Side-chain replacements in a minibinder against MsrA

The target was the bacterial peptide methionine sulfoxide reductase MsrA.

Target sequence: MEIAILGLGCFWGPEIKFSKLDGVIKTEVGYCGGNNVQTSYKEVCTGETNHAEVVKLDFDPEIISYEEIIKYFFEFHDPTTLNSQGPDFGTQYRSEIFYLNDKQKIIAEKILNEENKKLSGKVVTKISVVKNYCPAEEYHQKYLEKR

Starting binder sequence: ESPEEIMFEKMEIFAESGKEVLSDPKSLKILDEIQKAVKERDMKESSRLFRELIDRMSQKEFDELFRYMKERGLEEIFFSVVRFVFRYAQQQ

Computed backbone of the complex, before any changes:
């Protein structure tokens, strides 16, 4: 069992997309990369904590690889829009890969480089070590499935 | 409709929902003031009052209002107003 933490805009849609992939066992939406160990949706909206909205994936690497997950990450959003995704503007909506170990970092960098070539150097995705992950409120979890 | 008019309509729906959920007298007074500002099409005052309302709401009240609006298919309006109000304050 391995964990991936990914920021690709509002976390509602991405959670559902990743949950449908064979080998993704559990999804959770949350906040990551900011200044506070604990935070909330209300706080994150201010932009003052610098948290990104993220999806945390528990996956079986014998079924789906981290490399495949990162390829889906780039497929599932626009990685060329700084601090925004579609109609959603703010640092909480940034494209960012939060790695948990050096192997993840190397793989993420490799794929980002490949995507950047395809997109004429316009990829703005950040690759950072995981920092201050905080689960989002229960009503955000699997939001689009529950409505 | 103009983007501004669309936002006033969303603000009115949010305010109506807030009056159904919130019980704190100060919050209810702010909601009355919001509805007046929206009727007058005063975006600056409407946004200021909404920010004040949101800041005053406890996390529990914020979550309860969201659930109330979600049950009625209004969750996009909830998030649209919240995002707008925080962006508007930053641009002032």
């Amino acid at each position: 069992m391995e964990i991936a933490i990914l920021g690709l805009g509002c976390f509602w849609g991405p959670e559902i997309k990743f949950s449908k992939l064979d080998g993704v066992i559990k999804t959770e939406v949350g906040y990551c990369g900011g200044n506070n160990v604990q935070t909330s949706y209300k706080e994150v909206c201010t932009g003052e904590t610098n948290h990104a909205e993220v999806v945390k994936l528990d996956f079986d690497p014998e079924i789906i690889s981290y490399e495949e997950i990162i390829k889906y990450f780039f497929e599932f959003h626009d990685p060329t829009t700084l601090n925004s995704q579609g109609p959603d503007f703010g640092t909480q909506y940034r494209s960012e890969i939060f790695y948990l170990n050096d192997k993840q970092k190397i793989i993420a960098e490799k794929i980002l480089n490949e995507e950047n070539k395809k997109l004429s150097g316009k990829v703005v995705t950040k690759i950072s070590v995981v920092k201050n992950y905080c689960p989002a409120e229960e009503y955000h979890q699997k939001y689009l499935e529950k409505r | 409709e103009s983007p501004e008019e669309i936002m006033f309509e969303k603000m009115e729906i949010f305010a109506e929902s807030g009056k159904e959920v919130l019980s704190d007298p100060k919050s209810l007074k702010i909601l009355d003031e919001i509805q007046k500002a929206v009727k007058e099409r005063d975006m600056k005052e409407s946004s200021r009052l909404f920010r004040e309302l949101i800041d005053r709401m406890s996390q529990k009240e914020f979550d309860e209002l969201f659930r109330y609006m979600k049950e009625r298919g209004l969750e996009e309006i909830f998030f649209s107003v919240v995002r707008f109000v925080f962006r508007y304050a930053q641009q002032q």

All structures and binding effects described here were predicted by computation, and none was measured.

The first candidate, R83V, replaced the binder's Arg83 in helix 5, which formed a salt bridge with the target's Asp88. The predicted interface was about as stable as before, and the starting design remained the reference, the best design so far. Valine only grazed the target's Tyr41, Asp88 and Tyr93, suggesting that the salt bridge had contributed little net stability.

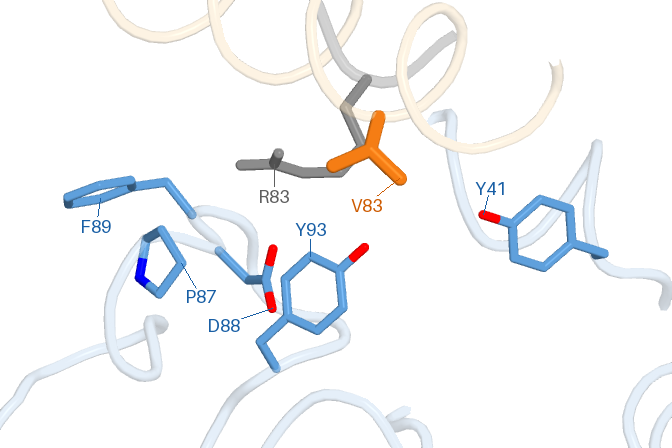
R83V, with the old side chain in gray, the new one in orange, and target residues Tyr41, Pro87, Asp88, Phe89 and Tyr93 in blue. Throughout, dashed lines are the polar contacts of just the one model drawn; the description keeps to bonds found in a majority of the models.

F79T replaced the binder's Phe79, which lay in helix 5 against the target's Trp12, Tyr41 and His140. This candidate was predicted to bind worse than the reference and was set aside. It could not be placed reliably on the target, but a small polar side chain probably could not fill the space among those aromatic rings.

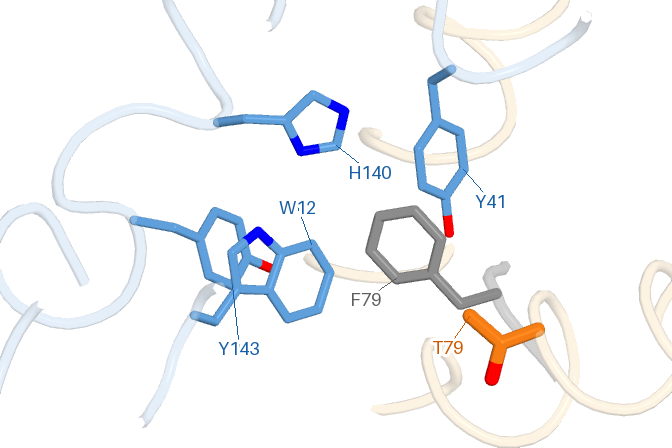
F79T beside target residues Trp12, Tyr41, His140 and Tyr143.

R87S changed the binder's Arg87, further along helix 5, which rested on the target's Phe89. The replacement greatly strengthened predicted binding, and this candidate became the reference. Ser87 lay against the target's Asp88 and Phe89 and hydrogen-bonded to the backbone of the latter, while the binder's Gln90 gained contact with the target's Gly90. A small hydroxyl-bearing residue probably let the helix settle close to this loop.

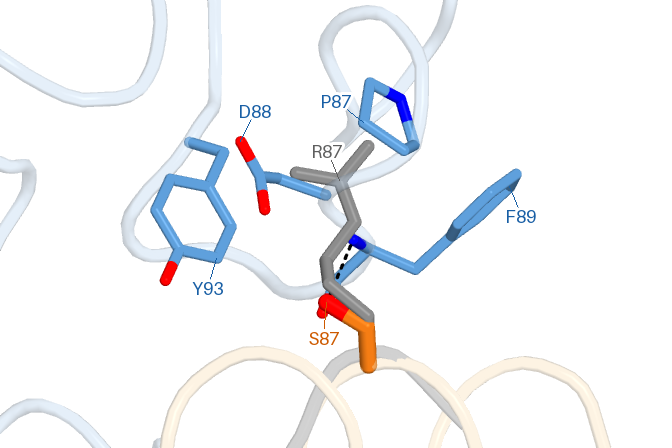
R87S near target residues Pro87, Asp88, Phe89 and Tyr93, with the old binder laid onto the new pose.

F66E put an acid in place of the binder's Phe66 in helix 4, which leaned on the target's Tyr139. The modelled interface was less stable, so the reference stood. Glutamate still touched that tyrosine, and the binder's Val82 gained contact with the target's Cys45, but the binder's Phe79 lost contact with the target's Tyr143. A flexible, charged side chain was probably a poor substitute for packing between rings.

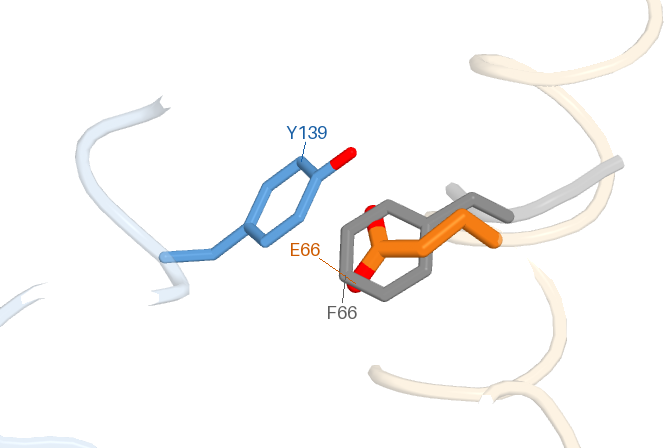
F66E beside the target's Tyr139.

F62P replaced the binder's Phe62, also in helix 4, which sat against the target's Tyr41 and Lys42. With proline in place, the binder was predicted to bind far worse, and the candidate was dropped. No reliable bound arrangement emerged. Proline both removed the ring and presumably distorted the helix, and these effects could not be separated.

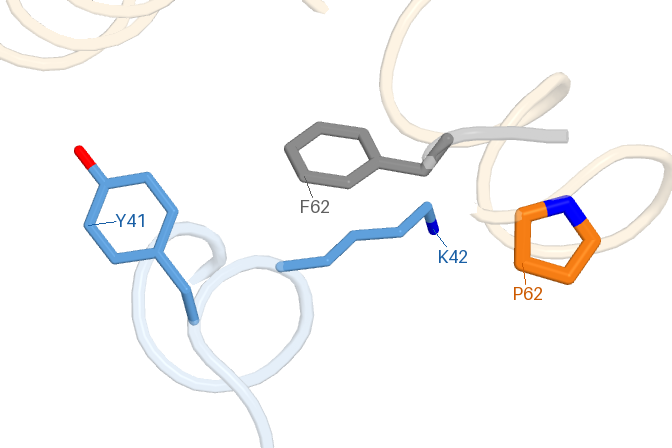
F62P near the target's Tyr41 and Lys42, with the variant laid onto the earlier design's pose.

F79N returned to the binder's Phe79, which in the current reference touched the target's Trp12, Tyr41, Tyr139, His140 and Tyr143. Predicted binding weakened sharply, and phenylalanine was kept. As with threonine, the binder's placement was uncertain. Together, the two candidates suggested that this aromatic patch needed a large nonpolar partner.

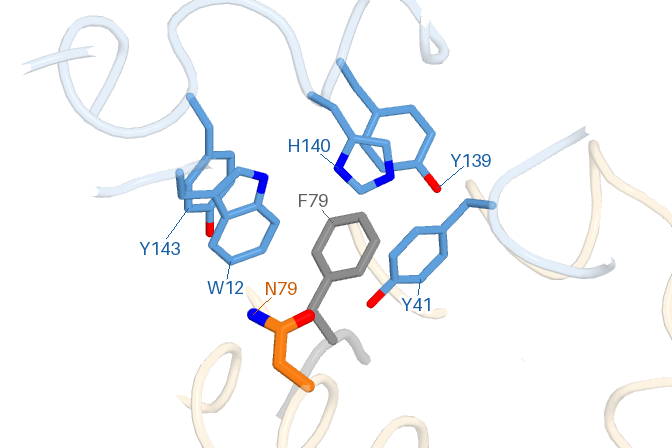
F79N among target residues Trp12, Tyr41, Tyr139, His140 and Tyr143.

E75D shortened the binder's Glu75 in helix 5, which lay against the target's Tyr143. The computed interface was more stable, and the replacement joined R87S in the reference. Asp75 formed a hydrogen bond with that tyrosine. Since the charge was unchanged, the gain probably came from a shorter side chain holding its carboxylate in a better position.

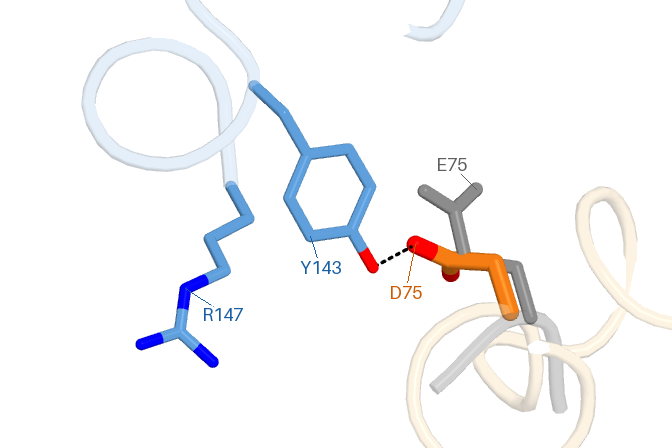
E75D beside the target's Tyr143 and Arg147.

F78P altered the binder's Phe78, a helix 5 residue without any persistent target contact. The resulting binder was expected to bind far worse and was not retained. Proline made no lasting contact either. Elsewhere, the binder's Ile54 gained packing against the target's Lys42 while the binder's Gln59 lost it, and the binder's Val82 met the target's Cys45. These shifts did not readily explain the loss, which more likely reflected disruption of the helix carrying Phe79.

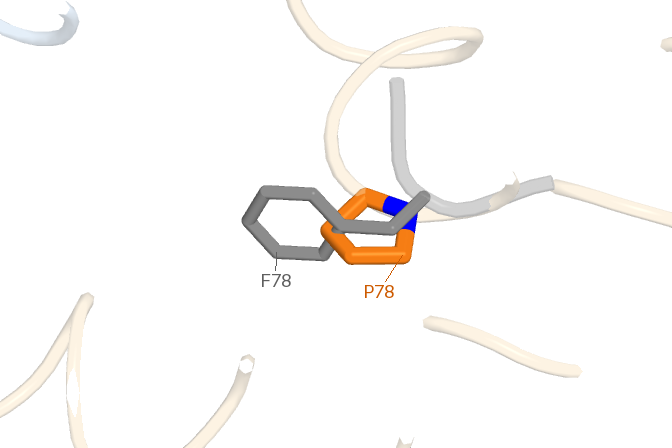
F78P, with no target residue close enough to be drawn.

S87V replaced the binder's Ser87, which touched the target's Asp88 and Phe89 and hydrogen-bonded to the Phe89 backbone. Modelled binding became much weaker, so serine stayed. Valine kept only the packing against Phe89. The binder's Gln90 also lost contact with the target's Phe89 and Gly90, as did the binder's Gln59 with the target's Lys42. Valine had no hydroxyl to offer, and its branched shape may have pushed the helix away from the loop.

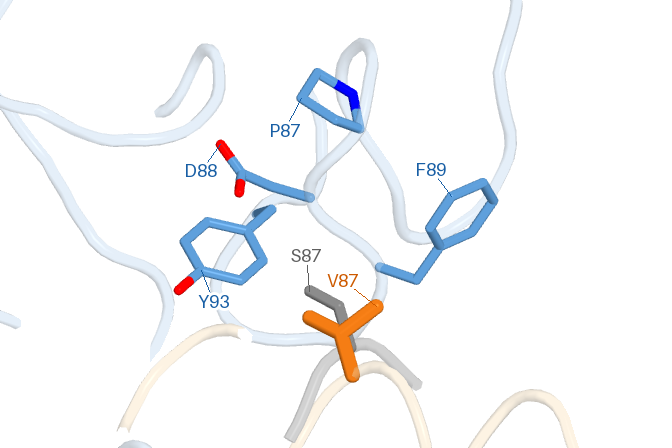
S87V near target residues Pro87, Asp88, Phe89 and Tyr93.

E76M changed the binder's Glu76 in helix 5, which made a backbone hydrogen bond to the target's Tyr143 and lay against the target's Arg147 in a salt bridge. The predicted interface was about as stable as before, leaving the reference unchanged. Methionine rested against the target's Trp12, Tyr143 and Arg147, so added packing plausibly offset the lost polar interactions.

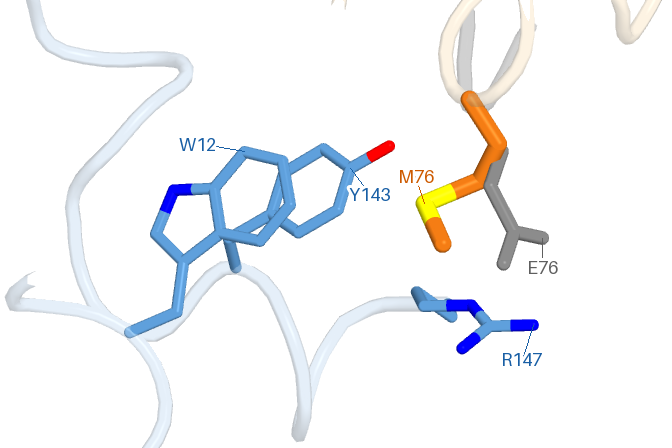
E76M beside target residues Trp12, Tyr143 and Arg147.

D75L replaced the binder's Asp75, the hydrogen-bond partner of the target's Tyr143. With leucine, the binder was predicted to bind worse, and aspartate was retained. Leucine scarcely reached the tyrosine, and the salt bridge between the binder's Glu76 and the target's Arg147 disappeared. This position appeared to reward a well-placed polar group over hydrophobic bulk.

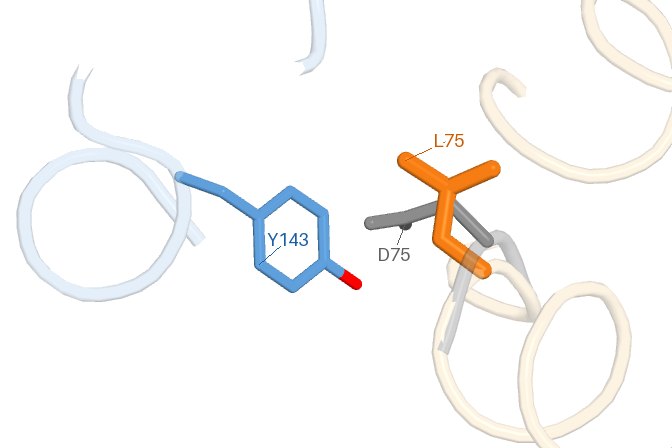
D75L beside the target's Tyr143.

D55K reversed the charge of the binder's Asp55 in helix 3, which only brushed the target's Lys42 and Thr46. Predicted binding strengthened greatly, and the replacement entered the reference alongside R87S and E75D. Lys55 lay against the target's Thr46 and formed a salt bridge with its Glu48. The binder's Glu76 and Val82 also gained packing against the target's Tyr143 and Cys45, respectively. The longer, positive side chain probably turned a mild repulsion from Glu48 into an attraction.

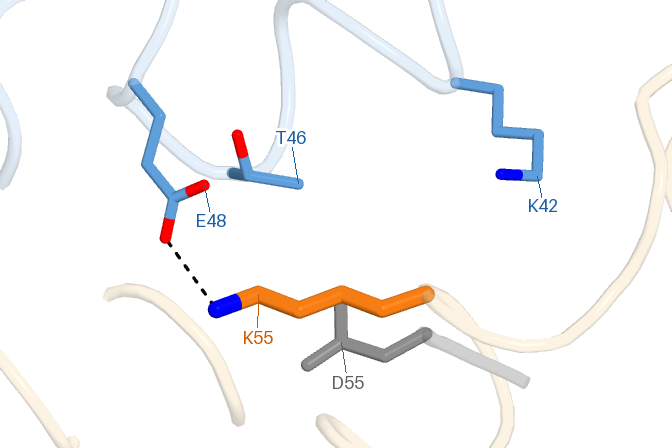
D55K near target residues Lys42, Thr46 and Glu48.

S87L enlarged the binder's Ser87, which still touched the target's Phe89 and hydrogen-bonded to its backbone. The computed interface was far less stable, and the candidate was discarded. Leucine touched Phe89 without the hydrogen bond, while the binder's Gln90 and Gln91 lost their respective contacts with the target's Gly90 and Phe89. Arginine, valine and leucine had all fared much worse than serine, implying that small size, the hydroxyl or both mattered here.

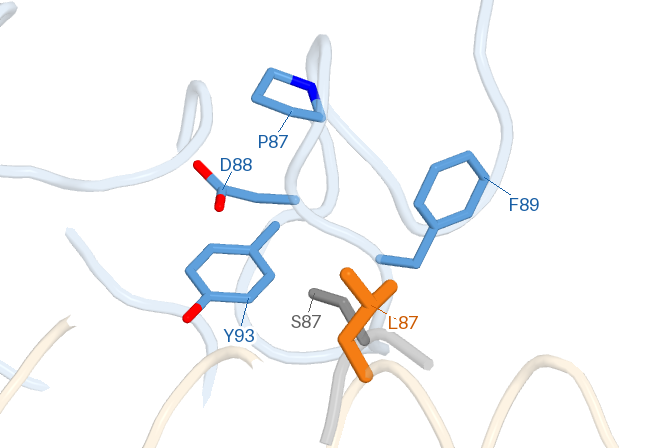
S87L near target residues Pro87, Asp88, Phe89 and Tyr93.

E76M was then made in the reference containing Lys55, where the binder's Glu76 touched the target's Tyr143 and Arg147 and formed a salt bridge with the latter. The binder was predicted to bind about as well as before, and glutamate remained. Methionine again contacted the target's Trp12, Tyr143 and Arg147, consistent with an even trade of charge pairing for packing.

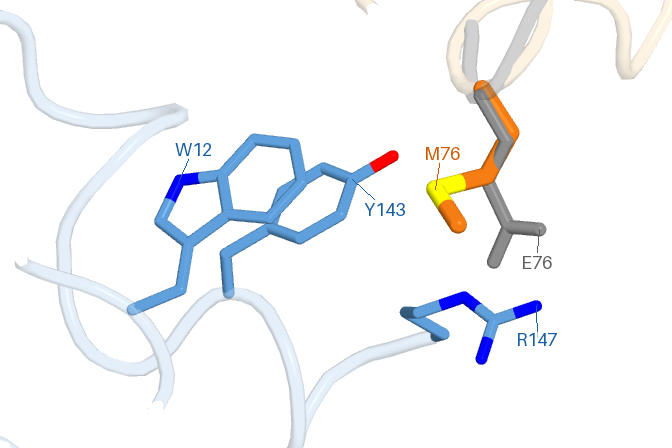
E76M with the target's Trp12, Tyr143 and Arg147.

F66K placed a positive charge at the binder's Phe66, whose ring rested on the target's Tyr139. Modelled binding weakened, and the reference was kept. Lysine made only glancing contact with that tyrosine. The binder's Lys70 now touched it and the binder's Asp75 hydrogen-bonded to it, but the binder's Phe79 again lost contact with the target's Tyr143. Because both charges fared worse at position 66, loss of the ring was the likeliest cause.

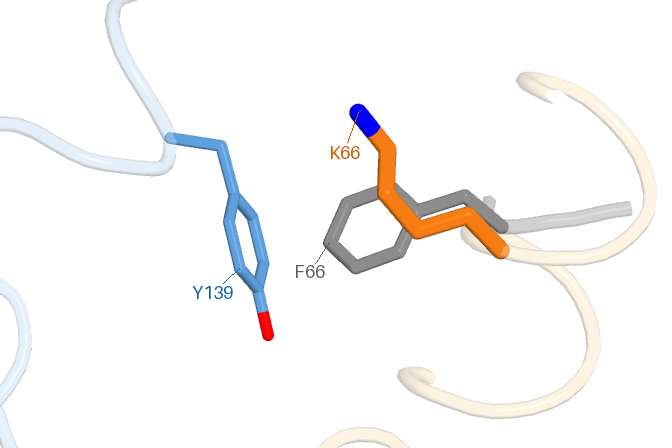
F66K beside the target's Tyr139.

M11F replaced the binder's Met11 in helix 1, which had no sustained contact with the target. Predicted interface stability was essentially unchanged, and the replacement was not carried forward. Phenylalanine likewise made no lasting contact, probably because the position lay too far from the interface.

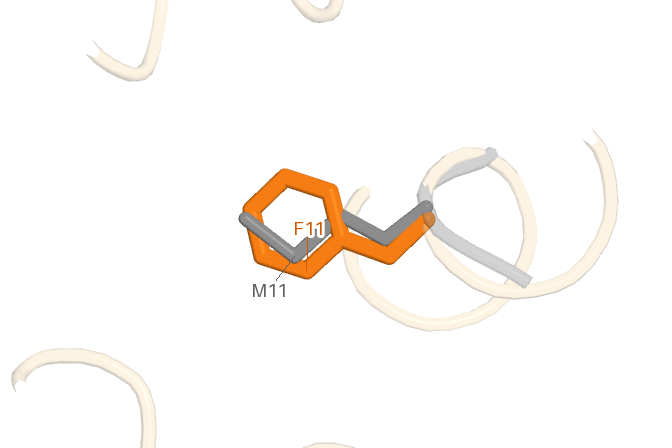
M11F, with no target residue near enough to be shown.

The best design overall combined D55K, E75D and R87S. Its interface was modelled with confidence, and it was predicted to bind far better than the starting design.

Final binder sequence: ESPEEIMFEKMEIFAESGKEVLSDPKSLKILDEIQKAVKERDMKESSRLFRELIKRMSQKEFDELFRYMKERGLDEIFFSVVRFVFSYAQQQ

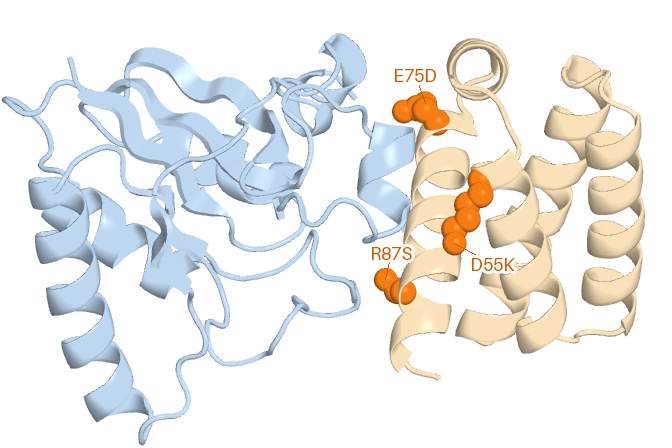
The whole final complex, with the target in pale blue, the binder in pale orange and the side chains that differ from the start as orange spheres.

The predictions favored a binder with an aromatic core to its interface: Phe79 against the target's Trp12, Tyr41, Tyr139, His140 and Tyr143, Phe66 against the target's Tyr139, and probably Phe62 against the target's Tyr41 and Lys42, although only proline was tried there. Around this core they favored closely matched polar groups on the binder: a small serine at position 87 for the backbone of the target's Phe89, a short acid at 75 for its Tyr143, and a long positive side chain at 55 for its Glu48. Binder positions 11, 76 and 83 tolerated the replacements tried. The predictions disfavored small polar residues at binder position 79, either charge at 66, leucine at 75, larger side chains at 87, and proline within the helices that carried the interface.